# An antibody against a phage glutaredoxin domain

A surface that mixes amides and charges with exposed hydrophobic side chains poses a double problem: a binder must cover the greasy groups while giving the polar ones partners to replace water. This antibody Fv faced such a site on a glutaredoxin domain-containing protein from unclassified Caudoviricetes. All structures and binding effects here were model predictions, and experiments might show otherwise.

Target: MKALIYSKQLCNYCVKAKALLEERGVSFELVDCTFSTELTKEMMNRSGQKTFPQIFLDGVHIGGCDDLVALDQSGGLIAG

Starting antibody: VH: QVQLVQSGAEVKKPGASVKVSCKASGYTSTKYVFQWVRQAPGQGLEWMGEIKYYEDYEEYTENFKDRVTMTRDTSTSTVYMELSSLRSEDTAVYYCARLDSNLVLNTVDFVWGQGTLVTVSS VL: DIQMTQSPSSLSASVGDRVTITCGASENVDDDLNWYQQKPGKAPKLLIYGASYLLDGVPSRFSGSGSGTDFTLTISSLQPEDFATYYCQNNYYEDYTFGQGTKVEIK

This is the structural model for those sequences.
């Protein structure tokens, strides 16, 4: 399982989501959207959302931090 | 410890320009931005814009975009903010601040200069 | 620009009191809300970002809450060194608008 997380500076939920992925040993790539109109548009186009973070698992959009927590509580986060 | 030292107070006439410097000393990371914030006497804080130190990127708030220019000199570890067409309402203390936010390590290092008083009077 | 409105503009309180300051945004800023403390003649100091994330070294009596358009800074037991002006600021996208400030005076 490989995650992609769109993140930015001064974002509490971005910190929480990253910490959860680390705790579960999920491999991830972090996309830093701080002051990047291009990367922010990419995130919005792919997710249909304006908020941070936005998380993809194996290319599938799962949502933001709350959605990642919900998936984790159901046992859906797999190391690797 | 990182310190930001700003240039000294200035007195200007309406219509002139002012250029405030902000020099970083001590150890610095390679990925950070400098922000500029001003505060008129007895008033609140006003964010003016920012400049990335190692990239060609500047962003200015709408209120200042036509009058402000931010530049950098990496050889002297210094950033500059220049405000043109000064008016009396531009009288303020101008702060530079360095934000170093490491998203991998979840760290935030936010350091402020001492402020530079710019007085605009006829 | 997103307008940030703080309430109250000033307050007086005694050491040990619980102090609450509110900040309203003119439009949704999610959790992109920061709180700063500024003492006279000094640069501002960031206390909280992301509405509720307390920076290292900030006393635990400070806390933040809220999301969307309504936010609160709470000082659970006011100390003499908390005598300052407090500012909220959103960082929703690239809008870095500050509130007008709340001055906290010790009786």
């Amino acid at each position: 399982m490989k995650a992609l997380i769109y993140s930015k500076q001064l974002c509490n939920y971005c910190v929480k989501a990253k910490a959860l992925l680390e705790e579960r040993g999920v491999s991830f790539e972090l996309v830093d959207c701080t002051f990047s109109t291009e990367l922010t548009k990419e995130m919005m186009n792919r997710s249909g959302q304006k908020t941070f973070p936005q998380i993809f698992l194996d290319g599938v959009h799962i949502g933001g931090c709350d959605d990642l927590v919900a998936l984790d509580q159901s046992g859906g986060l797999i190391a690797g | 410890q990182v310190q930001l030292v700003q240039s000294g107070a200035e007195v200007k006439k309406p219509g002139a320009s002012v250029k405030v410097s902000c020099k970083a000393s001590g150890y610095t990371s390679t990925k950070y931005v400098f922000q500029w914030v001003r505060q008129a006497p007895g008033q609140g804080l006003e964010w003016m814009g920012e400049i990335k130190y190692y990239e060609d990127y500047e962003e200015y708030t709408e209120n200042f975009k036509d009058r402000v220019t931010m530049t950098r000199d990496t050889s002297t570890s210094t950033v500059y903010m220049e405000l043109s067409s000064l008016r009396s309402e531009d009288t303020a203390v101008y702060y530079c601040a360095r934000l170093d936010s490491n998203l991998v390590l979840n760290t935030v290092d936010f350091v402020w200069g001492q402020g530079t008083l710019v007085t605009v009077s006829s | 620009d997103i307008q940030m409105t703080q309430s109250p503009s000033s307050l007086s309180a005694s050491v040990g009191d619980r102090v609450t300051i509110t900040c309203g945004a003119s439009e949704n800023v999610d959790d992109d809300l920061n709180w700063y403390q500024q003492k006279p003649g000094k640069a501002p100091k960031l206390l909280i970002y992301g509405a509720s994330y307390l920076l290292d070294g900030v006393p635990s009596r400070f806390s933040g809450s809220g999301s969307g358009t309504d936010f609160t800074l709470t000082i659970s037991s006011l100390q003499p060194e908390d005598f300052a002006t407090y500012y909220c600021q959103n960082n929703y996208y690239e809008d870095y608008t500050f509130g007008q400030g709340t001055k906290v005076e010790i009786k």

Numbering runs sequentially along each chain. Antibody residues are marked heavy or light, and unmarked residues belong to the target. Each round was compared with the baseline, the best design up to then.

## Around Gln9 and Phe35

Round 1 changed light Gly50 to Ala and light Tyr96 to Arg. The glycine's backbone had hydrogen-bonded to Asn12, while the tyrosine had bonded to Gln9 and lain against Phe35. Predicted binding was far weaker. No reliable pose emerged, and either mutation could have been responsible.

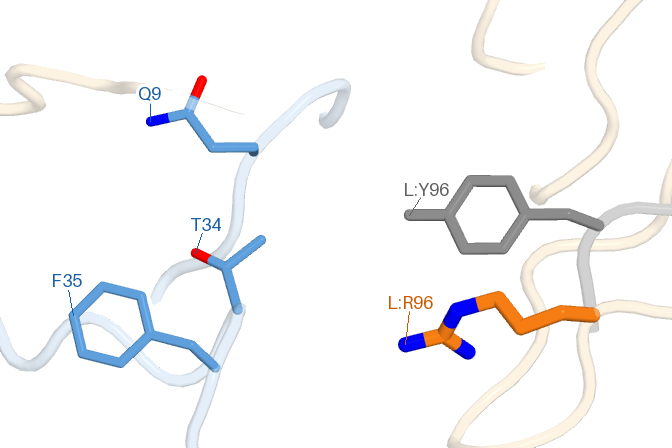
Light Tyr96 to Arg near Gln9, Thr34 and Phe35, with the old side chain gray, the new one orange and target residues blue. Each close-up shows one of several predicted models, with close polar atoms joined by dashes; a bond that most other predictions lack is treated as absent in the text.

Round 2 combined heavy Ser101 to Leu, at a position grazing Gln9 and Leu10, with light Tyr96 to Ser. The pair came out far behind in the prediction and had no dependable pose. Both rounds had removed the tyrosine, suggesting that it supported the starting arrangement, although neither isolated it.

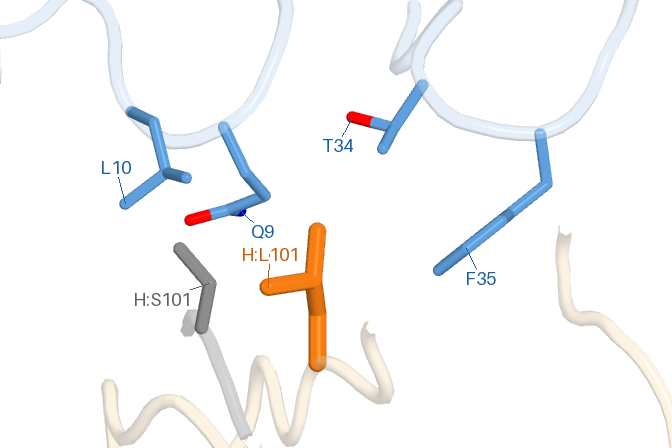
Heavy Ser101 to Leu near Gln9, Leu10, Thr34 and Phe35.

## The Asn12 helix and the loop before it

Round 3 took light Tyr53, which rested on Asn12 in CDR-L2, to Arg. Predicted binding was about the same, so the baseline stood. Arginine hydrogen-bonded to Asn12 and reached Val15, but lost packing on Gln9 and Met44 elsewhere may have offset the gains.

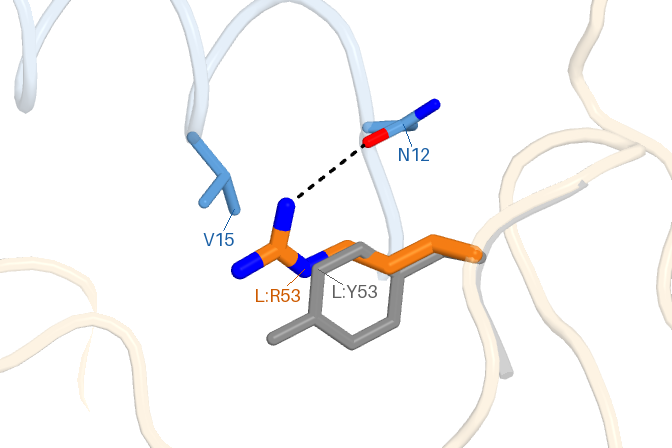
Light Tyr53 to Arg beside Asn12 and Val15.

Round 4 mutated light Gly50 to Tyr, revisiting the backbone contact with Asn12. The variant was predicted to bind more weakly, with its placement uncertain. A backbone so close to the target may have left little room for a side chain.

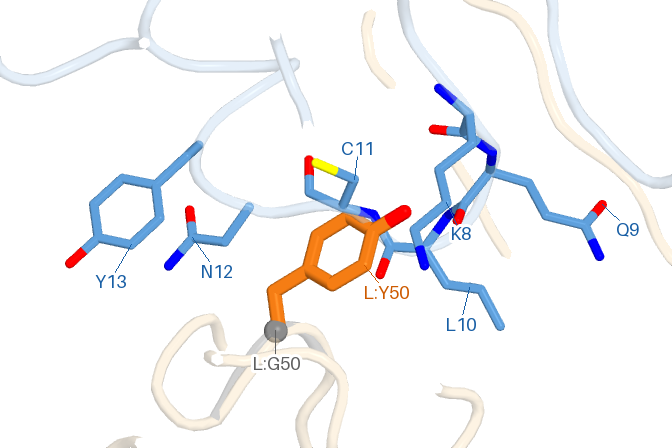
Light Gly50 to Tyr, laid onto the earlier pose, with Lys8 through Tyr13.

Round 5 changed heavy Leu99 to Asn and light Tyr53 to Phe, at residues that had covered Gln9 and Leu10, and Asn12, respectively. The modelled interaction got much weaker, and no pose was trustworthy. Putting a polar amide against Leu10 was a plausible cost, though the lost hydroxyl could also have mattered.

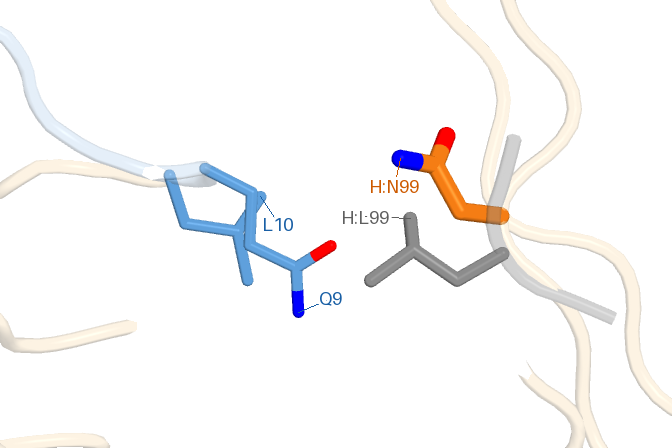
Heavy Leu99 to Asn, laid onto the earlier pose, beside Gln9 and Leu10.

In round 6, the mutation was light Asp31 to Val, where the CDR-L1 aspartate lay against Tyr13. This was expected to reduce affinity. No settled pose explained why, but the position may have favored a polar group despite its aromatic neighbor.

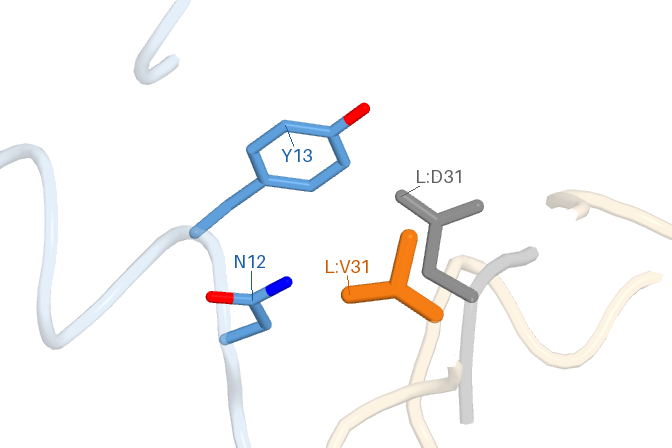
Light Asp31 to Val, laid onto the earlier pose, near Asn12 and Tyr13.

Round 7 changed light Tyr49 to Trp, enlarging a framework residue that touched Leu10 and Cys11. The modelled interaction was essentially unchanged, and tyrosine stayed. Tryptophan kept Leu10 and traded Cys11 for Val15, so either ring apparently suited this hydrophobic patch. A new salt bridge from light Asp31 to Lys16 brought no evident net benefit.

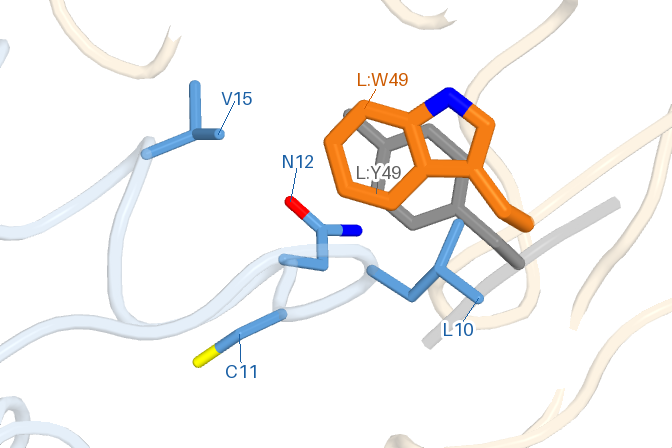
Light Tyr49 to Trp among Leu10, Cys11, Asn12 and Val15.

## Both chains around Lys8 and Gln9

Round 8 introduced heavy Tyr57 to Ala, light Val29 to Ile and light Asn91 to Tyr. The tyrosine had touched Phe35, the valine had no steady contact, and the asparagine had shared a backbone hydrogen bond with Lys8. Predicted binding was weaker, without a convincing pose. Lost cover on Phe35 or crowding near Lys8 could have contributed.

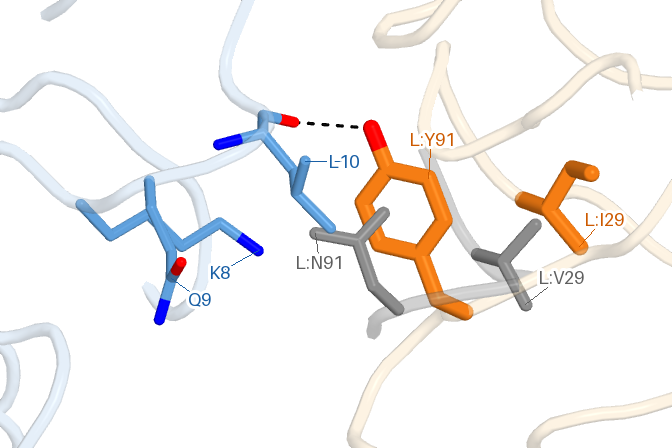
Light Asn91 to Tyr and light Val29 to Ile, with Lys8, Gln9 and Leu10.

Round 9 changed heavy Leu103 to Met, light Tyr49 to Met and light Tyr93 to Ser. The leucine had nestled among Ser7, Lys8, Gln9, Leu30 and Asp32. Light Tyr49 had covered Leu10 and Cys11, while light Tyr93 had touched Met44 and Lys50, bonding to the latter's backbone. The design was predicted to bind far more weakly and could not be placed reliably. Disturbing these separate patches together may have removed too much support.

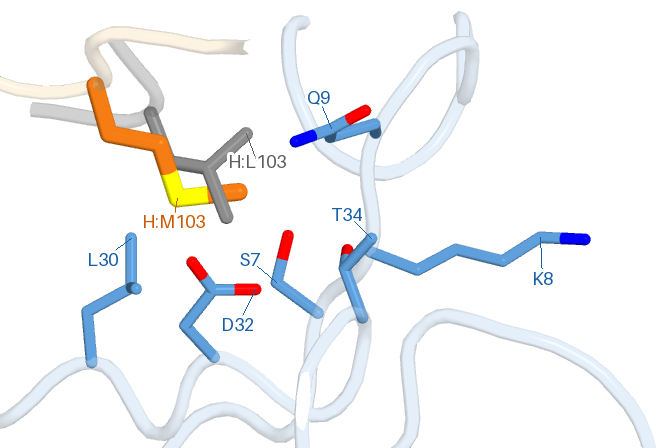
Heavy Leu103 to Met among Ser7, Lys8, Gln9, Leu30, Asp32 and Thr34.

Round 10 paired heavy Leu99 to Tyr, over Gln9 and Leu10, with light Ser52 to Tyr, at a hydrogen-bond partner of Asn12. Predicted binding was much weaker, and the pose was unresolved. Together with round 5, this suggested that heavy position 99 suited a medium aliphatic side chain, though both tests included another mutation.

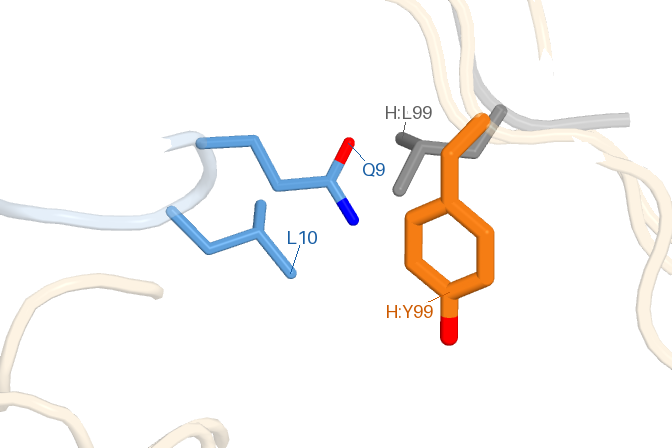
Heavy Leu99 to Tyr, laid onto the earlier pose, beside Gln9 and Leu10.

## The Phe35 and Thr37 edge

Round 11 changed heavy Val33 to Ser, at a CDR-H1 position with no steady target contact. The variant was predicted to bind more tightly and became the baseline. Both the new serine and heavy Ser101 now met Phe35. Removing valine's branch probably let the ring settle closer to the heavy chain.

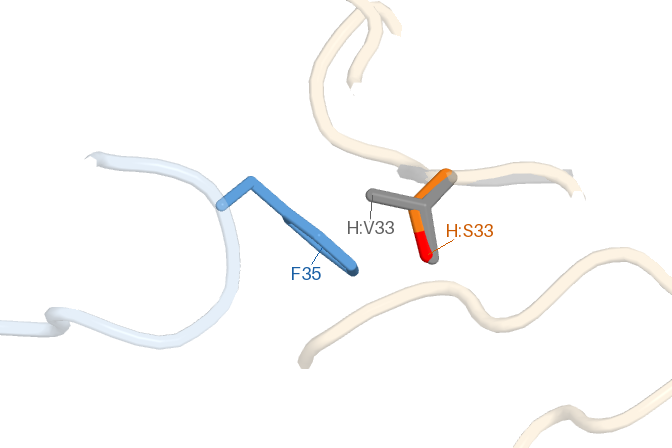
Heavy Val33 to Ser beside Phe35, with the old binder laid onto the new pose.

Round 12 mutated heavy Tyr53 to Phe, at a CDR-H2 residue that also lacked steady contact. It came out behind in the prediction. Phenylalanine stayed clear of the target, but Phe35 shifted from heavy Lys31 and heavy Ser33 toward heavy Glu50 and heavy Tyr57, and heavy Ser101 lost a hydrogen bond to Asp32. The effect seemed indirect, perhaps a reversal of the new seating.

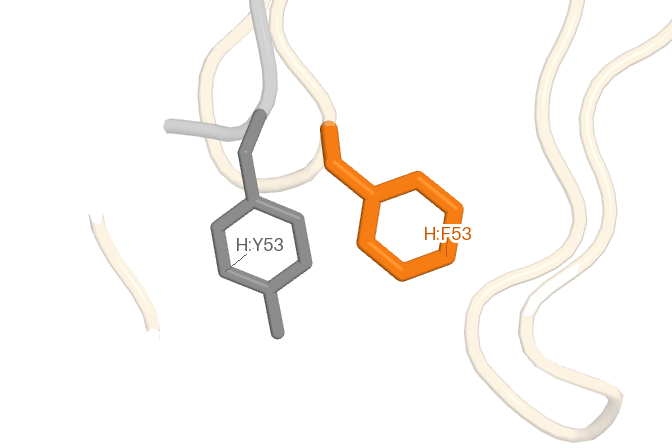
Heavy Tyr53 to Phe, with the old binder laid onto the new pose and no target residue close enough to draw.

Round 13 took heavy Tyr57, by then only brushing Thr37, to Thr. Predicted binding held level, leaving the baseline in place. Threonine packed against Thr37 and hydrogen-bonded to it, but heavy Glu55 came close to Glu38, and their repulsion may have cancelled the benefit.

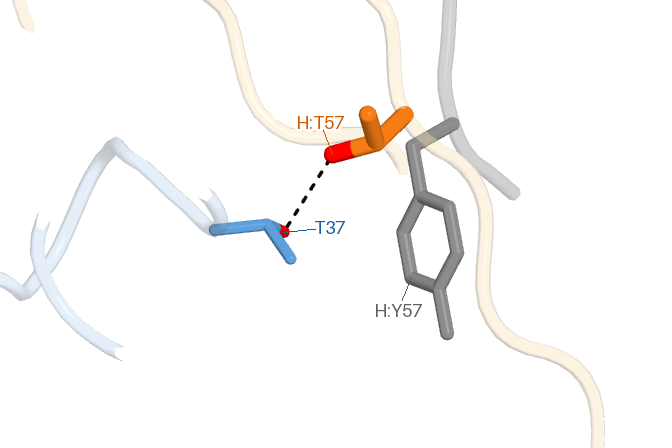
Heavy Tyr57 to Thr beside Thr37.

Round 14 combined heavy Lys52 to Arg, against Phe35, with light Tyr53 to Arg, against Asn12. The modelled interaction got stronger, and both were carried forward. The heavy arginine stayed on Phe35, while the light one bonded to Asn12 and reached Val15, as light Gly50 lost its bond to Asn12. A flat guanidinium group can suit an aromatic neighbor, and the light mutation alone had been neutral. That pointed toward the heavy mutation or the combination, although the baseline had changed since round 3.

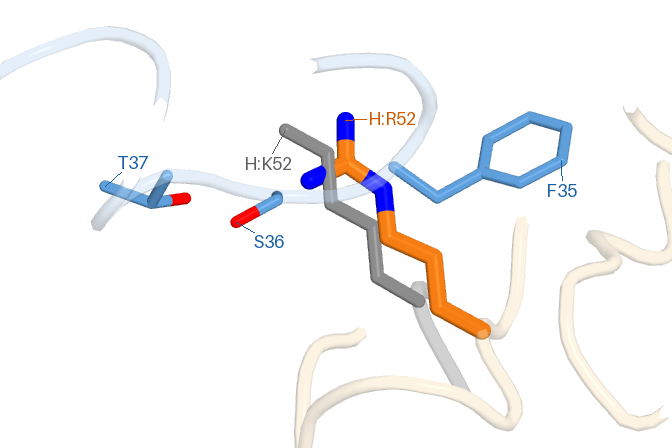
Heavy Lys52 to Arg near Phe35, Ser36 and Thr37.

## CDR-H3 and its surroundings

Round 15 changed heavy Tyr32 to Phe, heavy Asn102 to Asp and heavy Leu103 to Phe. The first two had only skimmed Phe35 and Gln9, respectively. The leucine had filled its niche by Leu30 and shared a backbone bond with Lys18. The set was expected to reduce affinity. The new residues kept those contacts, but heavy Asp100 lost its backbone bond to Gln9, and heavy Ser101 its bonds to Asp32 and Thr34. Added bulk or charge may have displaced the loop.

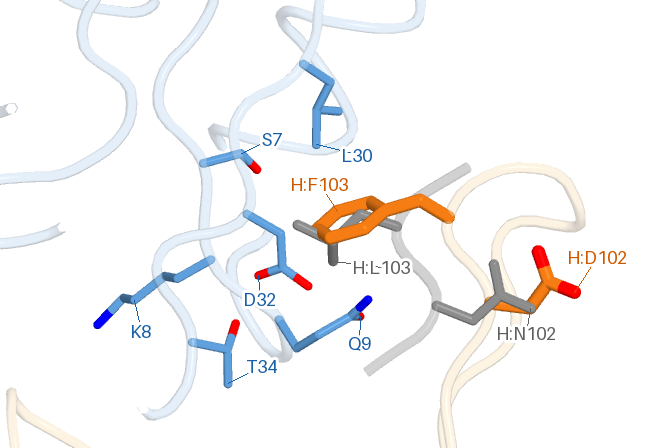
Heavy Leu103 to Phe and heavy Asn102 to Asp, with Ser7, Lys8, Gln9, Leu30, Asp32 and Thr34.

Round 16 introduced heavy Tyr53 to Phe, heavy Asp100 to Ser and light Tyr96 to Lys. The aspartate had a backbone bond with Gln9, and neither tyrosine touched the target steadily in this baseline. Predicted binding was stronger, and all three were kept. Serine preserved the bond and heavy Ser101 regained Phe35, while the phenylalanine and lysine made no steady contact. The contacts left the gain largely unexplained. Context evidently mattered, since heavy Tyr53 to Phe alone had weakened predicted binding, and light Tyr96 had by now left its starting contacts.

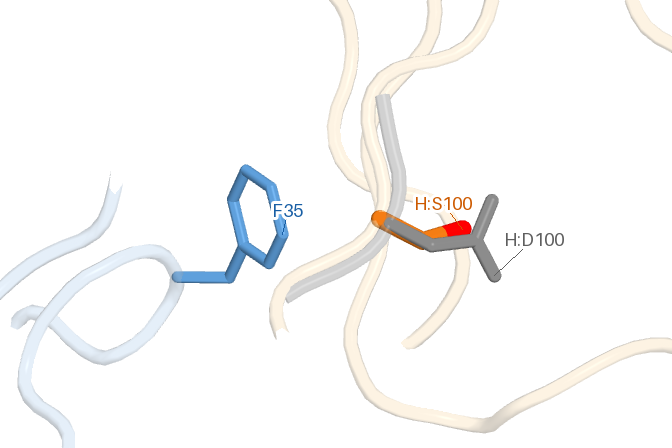
Heavy Asp100 to Ser, with Phe35.

## The assembled interface

The round 16 design was the best overall, with a confidently modelled interface and far stronger predicted binding than the start. It carried heavy Ser33, Arg52, Phe53 and Ser100, and light Arg53 and Lys96.

Final antibody: VH: QVQLVQSGAEVKKPGASVKVSCKASGYTSTKYSFQWVRQAPGQGLEWMGEIRFYEDYEEYTENFKDRVTMTRDTSTSTVYMELSSLRSEDTAVYYCARLSSNLVLNTVDFVWGQGTLVTVSS VL: DIQMTQSPSSLSASVGDRVTITCGASENVDDDLNWYQQKPGKAPKLLIYGASRLLDGVPSRFSGSGSGTDFTLTISSLQPEDFATYYCQNNYYEDKTFGQGTKVEIK

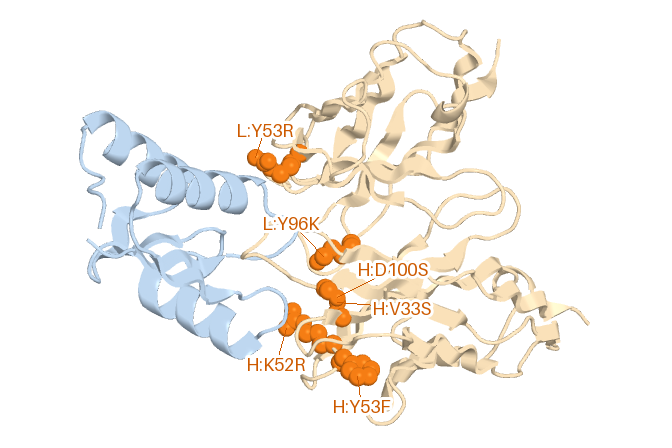
The whole final complex, with the target pale blue, the binder pale orange and side chains that differ from the start as orange spheres.

The predictions favored an interface centered on CDR-H3, with aliphatic residues at heavy 99, 103 and 108 covering Leu10 and the niche by Leu30. Backbone hydrogen bonds held Gln9 and Lys18, and a small hydroxyl at heavy 101 engaged Asp32 and Thr34. Phe35 was best accommodated by serine at heavy 33 and arginine at heavy 52, with the arginine and heavy Glu55 also bonding to Thr37.

On the light chain, the favored pattern was an aromatic ring at 49 over Leu10, glycine at 50, hydrogen-bonding side chains at 52 and 53 for Asn12, and aspartates at 31 and 32, the latter pairing with Lys8. The predictions argued against bulk at light 50, valine at light 31 and, more tentatively, replacing the leucines at heavy 99 and 103 or bringing an acid close to Glu38.